# Side-chain swaps in a nanobody against Target of Nesh-SH3

The target was a fibronectin type-III domain of human Target of Nesh-SH3.

Target sequence: KPLQLVVGTLTPSSVFLSWGFLINPHHDWTLPSHCPNDRFYTIRYREKDKEKKWIFQICPATETIVENLKPNTVYEFGVKDNVEGGIWSKIFNHKTVVG

Starting nanobody, numbered sequentially: QVQLVESGGGSVQAGGSLRLSCAASGRTSSLKSMAWFRQAPGKERENVAVIQLDIPYTYYAESVKGRFTISRDNAKNTVYLQMNSLKPEDTAVYYCAAVRRRLIIFDDPDLADYWGQGTQVTVSS

Computed backbone of the complex, before any changes:
């Protein structure tokens, strides 16, 4: 099943990403892994509506900061478990703040 | 403020091997990944391999899988490309690149923060 992704604002040029599985419909989270840091996730993002190629980064945790973004700009974000058969989360749109 | 110096290029017969090195100096603590690219005459620069500096993950272009191995020696701030079973189509200038992000696929050269000067590899049939 797909991961649930949350995106939050940090600065005009950066965002915070966090993901996991939503088990409780009241927004309780469980982590995809409960201990080791040997599981990898792939994050993808790009500027929305510009026909840009996806940028792919690997992350050894269930959260990360994405930097070097343009201010006041809508980006698409997605995440998947980096295992065979991993499926992409829904695309999450997020607009960076004005600088 | 990061300098990359490639070495190990040269000429070799098809089927032979070469080992490239890329030594990084300066403010290297910010680097997250390093990569090898190559550019043959009349062709676009293409990514060959990527290595993450702080986690055990590597990426290879399909054309080199099984023949090339990227590795690192963090104590020396050096990344290597072991090239085995070389073919004439591997002839190119090989470039080292370094990035402050953990990039997996590296098909846009503008994503690189630093580049080396390149080293020539020539494979004769």
């Amino acid at each position: 099943k797909p991961l649930q992704l949350v995106v939050g604002t940090l600065t005009p040029s950066s965002v915070f990403l966090s993901w996991g599985f939503l088990i409780n419909p009241h927004h309780d989270w469980t982590l995809p892994s409960h201990c080791p840091n040997d599981r990898f996730y792939t994050i993808r993002y790009r500027e929305k509506d510009k026909e840009k190629k996806w940028i792919f980064q690997i992350c050894p945790a269930t959260e990360t900061i994405v930097e070097n973004l343009k201010p006041n700009t809508v980006y698409e974000f997605g995440v998947k478990d980096n295992v065979e058969g991993g499926i992409w989360s829904k695309i999450f749109n997020h607009k960076t703040v004005v600088g | 403020q990061v300098q990359l110096v490639e070495s190990g290029g040269g000429s070799v017969q098809a089927g032979g091997s070469l080992r490239l090195s890329c030594a990084a100096s300066g403010r290297t603590s910010s680097l997250k990944s390093m990569a090898w690219f190559r550019q043959a005459p009349g062709k676009e620069r293409e990514n060959v391999a990527v290595i993450q500096l702080d986690i055990p993950y590597t990426y290879y272009a399909e054309s080199v899988k099984g023949r090339f191995t990227i590795s690192r020696d963090n104590a020396k701030n050096t990344v290597y490309l072991q090239m085995n079973s070389l073919k004439p189509e591997d002839t190119a200038v090989y470039y080292c690149a370094a990035v402050r992000r953990r990039l997996i696929i590296f098909d846009d050269p503008d994503l690189a923060d630093y580049w080396g000067q390149g080293t020539q590899v020539t494979v004769s049939s």

All structures and binding effects described here were computed, not measured.

## Arg102Thr/Leu103Tyr

In the nanobody's CDR3, Arg102 lay against target Ile58 and hydrogen-bonded to it backbone to backbone, while Leu103 touched target Gln57. Swapping both was strongly disfavored by the calculation. No reliable pose emerged, so neither swap could be singled out.

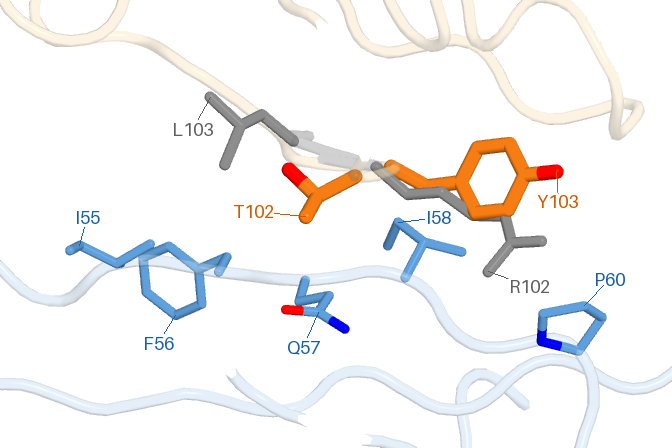
Arg102Thr/Leu103Tyr near target Gln57 and Ile58, with old side chains gray, new ones orange and target residues blue. In every panel, a dashed line is a polar contact in that particular model; a bond that most other predictions lack is treated as absent in the text.

## Arg101His

Arg101, also in CDR3, hydrogen-bonded to target Tyr45 and rested on target Gln57. With histidine there, predicted binding was reduced and the pose became uncertain. The shorter, stiffer ring may have fitted this spot poorly.

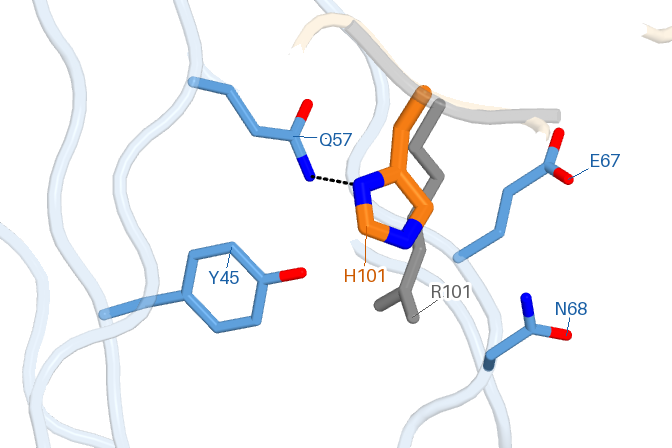
Arg101His beside target Tyr45 and Gln57.

## Tyr57Phe/Ile104Phe

The nanobody's CDR2 Tyr57 touched target Phe40 and Ile58. Its Ile104 sat against target Thr42, Gln57 and Ile58, sharing a backbone hydrogen bond with target Phe56. Predicted binding fell sharply, without a dependable pose. A ring at 104 might have crowded the adjoining backbones, though that swap was not isolated.

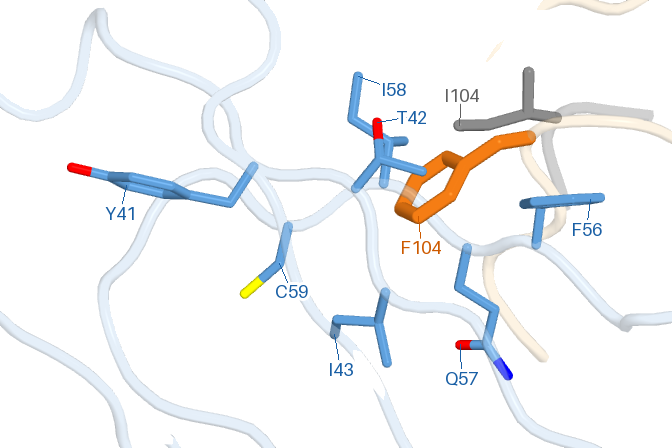
Ile104Phe, overlaid on the earlier pose, near target Thr42, Phe56 and Ile58.

## Pro56Thr/Arg102Tyr

This variant replaced CDR2 Pro56, which touched target Phe40, and Arg102, the partner of target Ile58. The calculation strongly disfavored it and could not place it reliably. Losing proline may have loosened CDR2, but tyrosine could equally have been responsible.

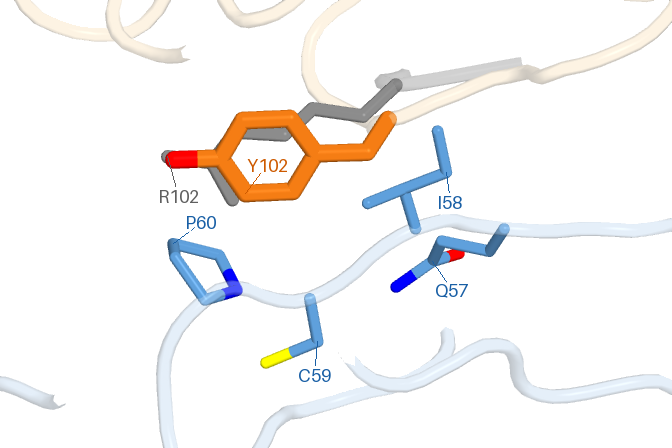
Arg102Tyr near target Ile58 and Pro60.

## Gln52Lys/Tyr57Ile/Arg101His

In CDR2, Gln52 and Tyr57 both met target Ile58, while CDR3 Arg101 reached target Tyr45. Predicted binding was greatly reduced, and no convincing complex formed. Histidine alone had cost less, suggesting that the CDR2 swaps added to the loss.

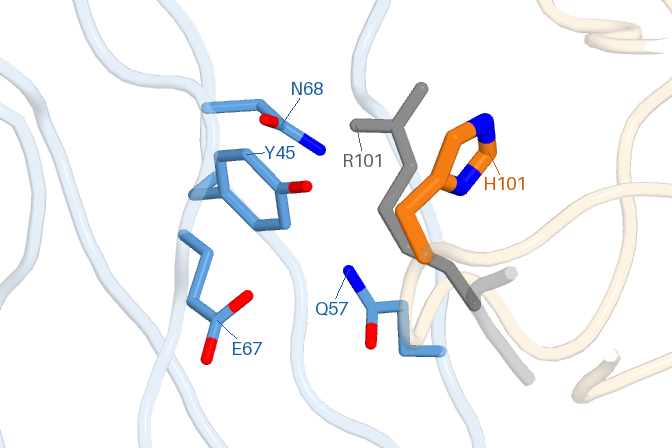
Arg101His, overlaid on the earlier pose, near target Tyr45 and Gln57.

## Ile55Val/Tyr57Trp/Asp107Tyr

The nanobody's Ile55 nestled against target Phe40, Ile58 and Pro60, with Tyr57 sharing the first two. CDR3 Asp107 formed a salt bridge with target Lys53. The combination was heavily disfavored by the calculation. Its pose was unresolved, though it plausibly suffered from both altered hydrophobic packing and the missing charge.

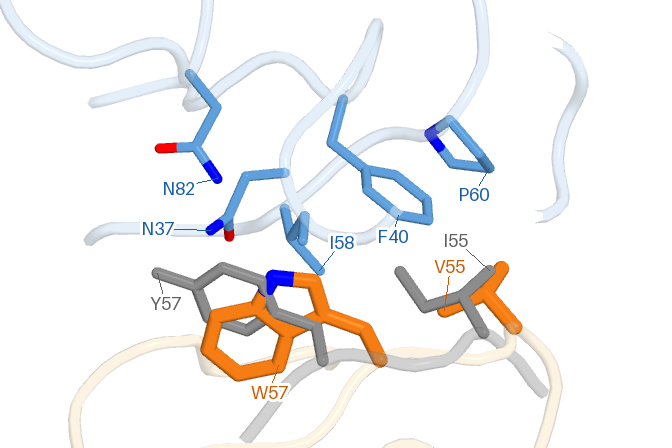
Ile55Val and Tyr57Trp around target Phe40, Ile58 and Pro60.

## Tyr57Arg/Arg102Ser/Ile105Val

Nanobody Tyr57 and Arg102 both contacted target Ile58, and CDR3 Ile105 leaned on target Phe56. A large drop in predicted binding followed, with no trustworthy pose. The smaller serine and valine may have left nonpolar target surface uncovered.

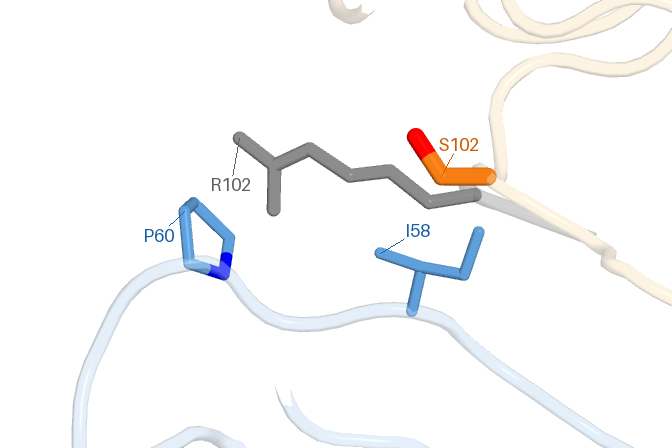
Arg102Ser beside target Ile58 and Pro60.

## Gln52Phe/Ile55Leu/Arg102Tyr

All three original nanobody residues converged on target Ile58. The calculation strongly disfavored replacing them and left the pose in doubt. Two new rings could have overcrowded this patch.

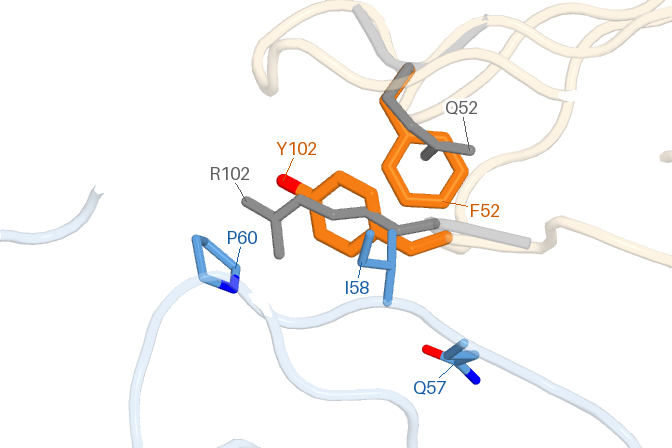
Gln52Phe and Arg102Tyr, overlaid on the earlier pose, near target Ile58 and Pro60.

## Ile55Leu

Here only the nanobody's Ile55 changed, at its contact with target Phe40, Ile58 and Pro60. Predicted binding was reduced, and the model lost its firm placement. Leucine has the same size and similar hydrophobicity but branches farther from the backbone, so shape probably mattered.

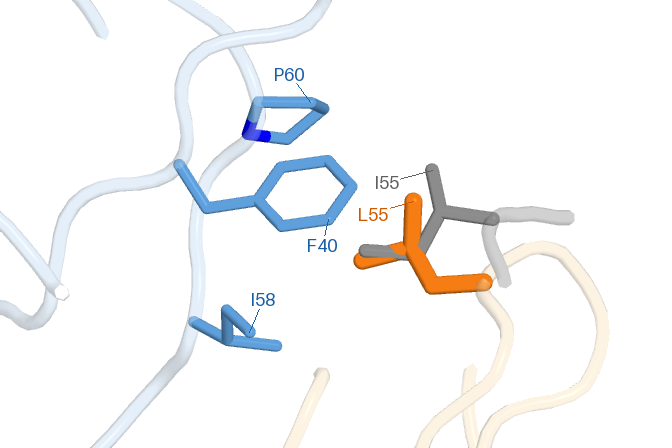
Ile55Leu against target Phe40, Ile58 and Pro60.

## Asp107Glu

This swap lengthened the nanobody's salt-bridge partner for target Lys53 by one methylene. Predicted binding improved, making this the best design so far. In place of the salt bridge, Glu107 hydrogen-bonded to Lys53 through its own backbone. It also lay against target Lys53 and Phe56 and hydrogen-bonded to the backbone of target Trp54. The extra reach probably allowed this broader fit. Elsewhere, nanobody Tyr57 gained contact with target Asn82.

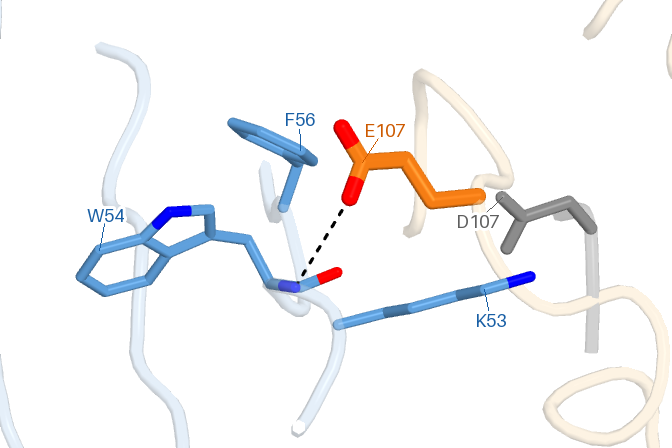
Asp107Glu beside target Lys53, Trp54 and Phe56.

## Ser29Phe/Arg101Ala/Leu103Phe

CDR1 Ser29 had no lasting target contact, Arg101 bonded to target Tyr45, and Leu103 touched target Gln57. The calculation favored this variant, and all three swaps joined Glu107 in the best design so far.

Phe103 spanned target Ile55 and Gln57, Ala101 only grazed Gln57, and Phe29 made no stable contact. Nanobody Tyr57 let go of target Asn82, and Ile105 loosened from target Phe56. The broader ring at 103 may have helped, although its share was not separable. The Tyr45 bond was dispensable here, so its loss alone may not explain the earlier histidine result.

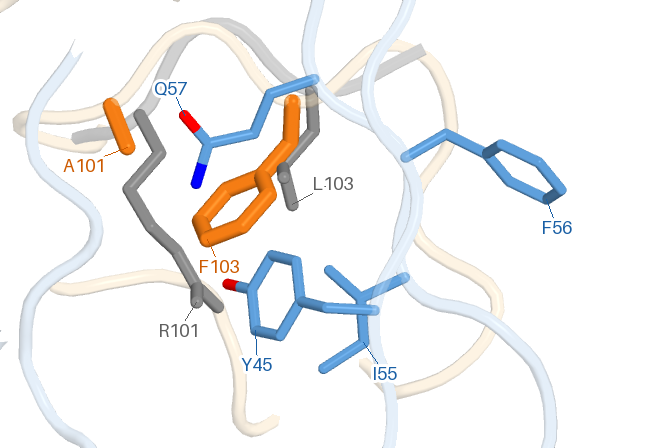
Arg101Ala and Leu103Phe near target Tyr45, Ile55 and Gln57.

## Arg102Gln

Nanobody Arg102 now rested on target Pro60 as well as Ile58, keeping its backbone bond. Glutamine greatly reduced predicted binding and left no credible pose. Since glutamine can make the same backbone bond, this single swap suggested that arginine's long side chain or its charge mattered.

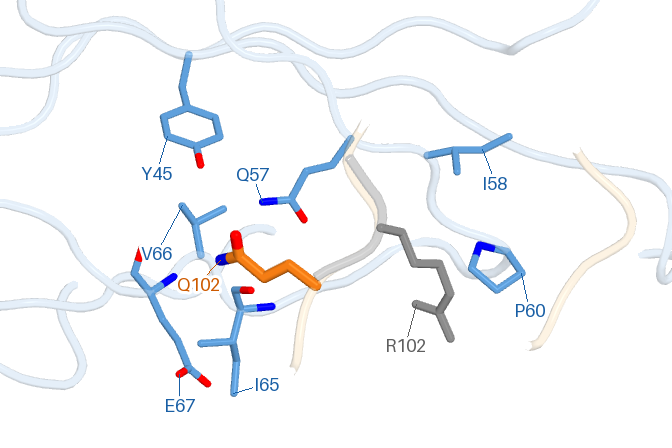
Arg102Gln, overlaid on the earlier pose, near target Ile58 and Pro60.

## Tyr57Phe/Phe103Thr/Ile104His

Nanobody Tyr57 touched target Ile58, Phe103 covered target Ile55 and Gln57, and Ile104 contacted target Thr42 and Phe56 through Ile58. This set was strongly disfavored by the calculation, with no settled placement. Making two central hydrophobic residues polar was a plausible cause.

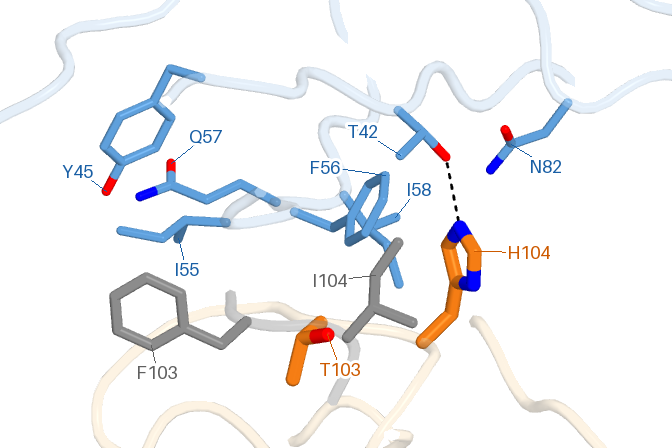
Phe103Thr and Ile104His near target Thr42, Ile55, Gln57 and Ile58.

## Ile55Lys

The nanobody's Ile55 still sat against target Phe40, Ile58 and Pro60. With lysine, predicted binding dropped steeply and the pose was indeterminate. A flexible, charged chain probably suited this nonpolar patch poorly.

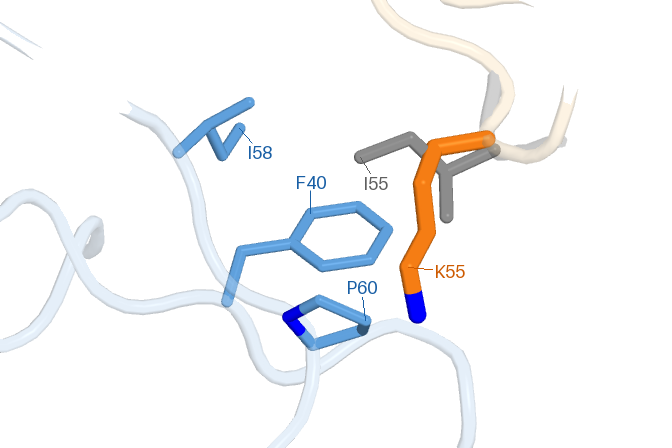
Ile55Lys, overlaid on the earlier pose, near target Phe40, Ile58 and Pro60.

## Tyr57His/Ile105Tyr

Nanobody Tyr57 lay against target Ile58, whereas Ile105 only brushed target Phe56. The pair improved predicted binding, and both swaps entered the best design so far. His57 kept the Ile58 contact, while Tyr105 settled against Phe56. Contact between the aromatic rings may have contributed, though histidine's role was not separated.

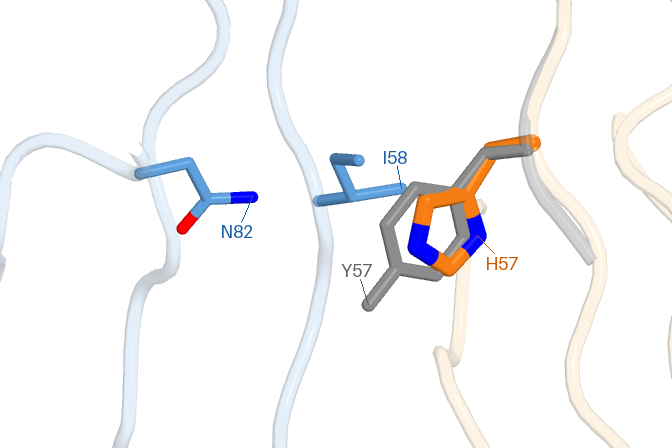
Tyr57His near target Ile58 and Asn82.

## Tyr105Leu

This swap replaced the nanobody ring resting on target Phe56 with an aliphatic chain. It was disfavored by the calculation. Leu105 scarcely reached Phe56, like isoleucine just before it, supporting the idea that tyrosine's larger, flat surface was useful.

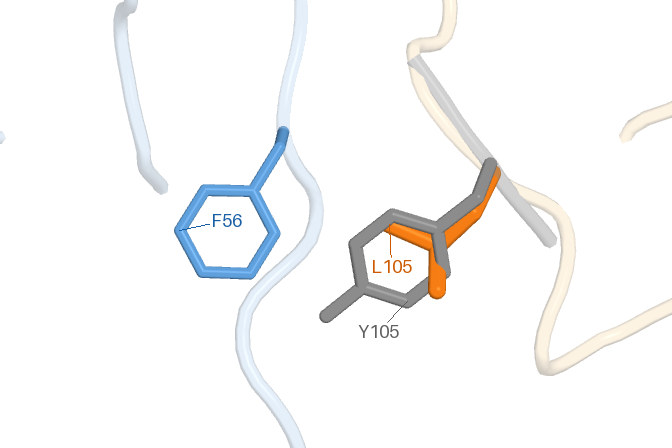
Tyr105Leu beside target Phe56.

## Ile55Leu/Arg102Tyr/Tyr105Phe

Nanobody Ile55 and Arg102 shared target Ile58 and Pro60, Ile55 also touched target Phe40, and Tyr105 met target Phe56. Predicted binding was much reduced. Yet all three replacements kept their contacts, including the backbone bond at 102. Nanobody His57 gained target Phe40 and Ile104 lost target Thr42, but these small shifts did not readily explain so large a loss.

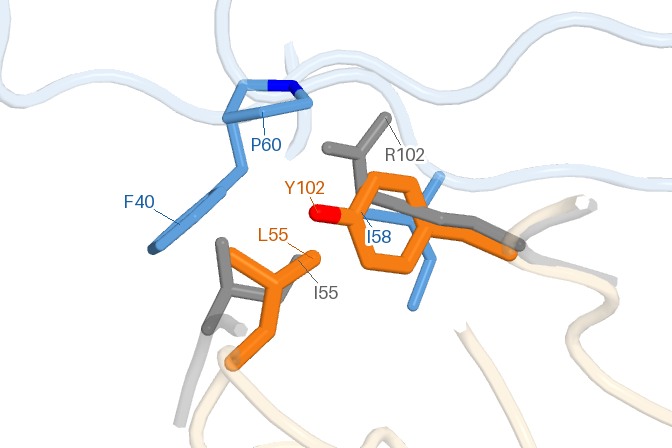
Ile55Leu and Arg102Tyr near target Phe40, Ile58 and Pro60.

## Gln52Gly/Arg102Tyr/Phe103Ile

The nanobody's Gln52 and Arg102 contacted target Ile58, and Phe103 lay over target Ile55 and Gln57. The calculation weighed heavily against this variant and found no secure pose. Besides losing arginine, it may have suffered from the reduced packing surface at 52 and 103.

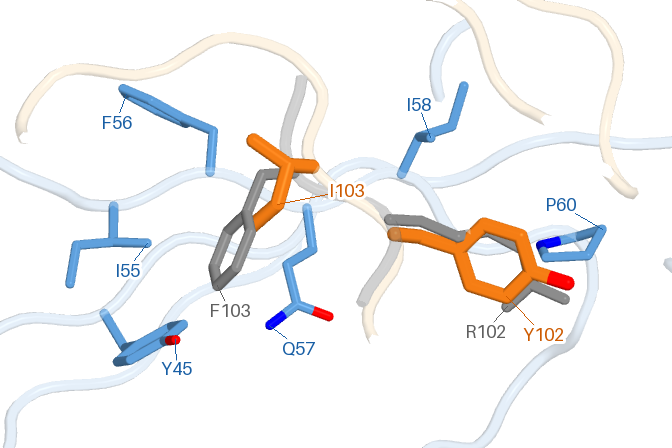
Arg102Tyr and Phe103Ile, overlaid on the earlier pose, near target Ile55, Gln57 and Ile58.

## Val99Ile/Arg102Tyr

CDR3 Val99 made no persistent target contact, while Arg102 engaged target Ile58 and Pro60. Predicted binding was greatly reduced, without a reliable pose. Position 102 was the likelier cause given its history, though Ile99 could have altered the loop.

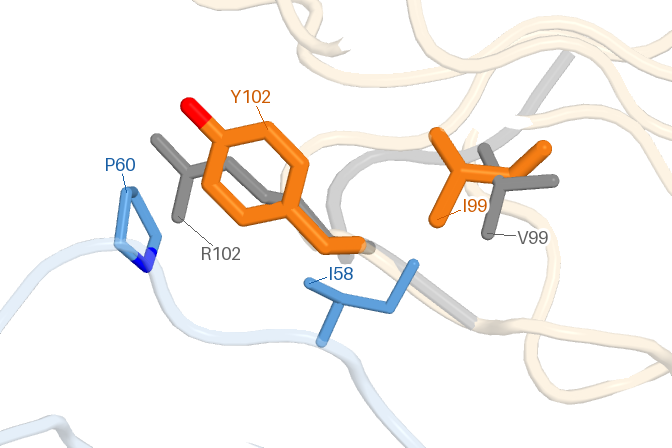
Val99Ile/Arg102Tyr near target Ile58 and Pro60.

## The final design and the target's preferences

The best design carried Ser29Phe/Tyr57His/Arg101Ala/Leu103Phe/Ile105Tyr/Asp107Glu. Its predicted binding was greatly improved over the start, and its interface was confidently modelled.

Final sequence: QVQLVESGGGSVQAGGSLRLSCAASGRTFSLKSMAWFRQAPGKERENVAVIQLDIPHTYYAESVKGRFTISRDNAKNTVYLQMNSLKPEDTAVYYCAAVRARFIYFEDPDLADYWGQGTQVTVSS

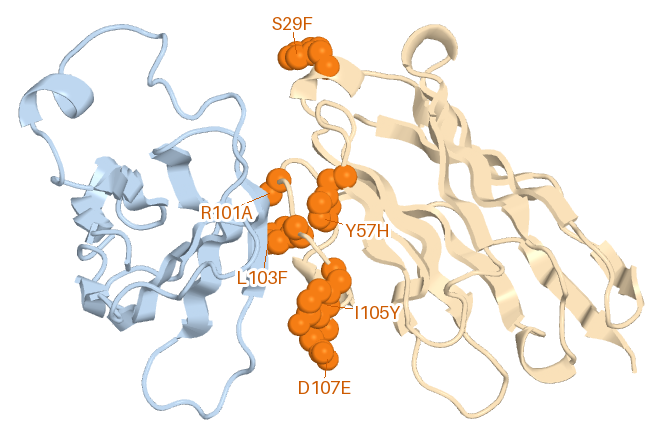
The final complex, with the target pale blue, the nanobody pale orange and changed side chains as orange spheres.

The predictions favored a CDR3 running along the target's Ile55–Ile58 strand, held by backbone hydrogen bonds from Arg102 to target Ile58 and from Ile104 to target Phe56. Along it they favored arginine at 102, isoleucine at 104 and tyrosine over leucine at 105. Phe103 and a small Ala101 were favored only as part of a combination. Glutamate beat aspartate at 107 and formed a salt bridge with target Lys53 in the final model.

In CDR2, the calculation preferred isoleucine at 55 against target Phe40, Ile58 and Pro60. Nanobody Gln52, Pro56 and His57 completed that patch, and CDR3 Leu111 touched target Ile55, but none was tested alone.

The clearest things to avoid, by these predictions, were leucine or lysine at nanobody position 55, histidine at 101 and loss of Arg102. Every variant that replaced Arg102 or Ile104 was strongly disfavored, although Ile104 was only ever changed alongside other residues.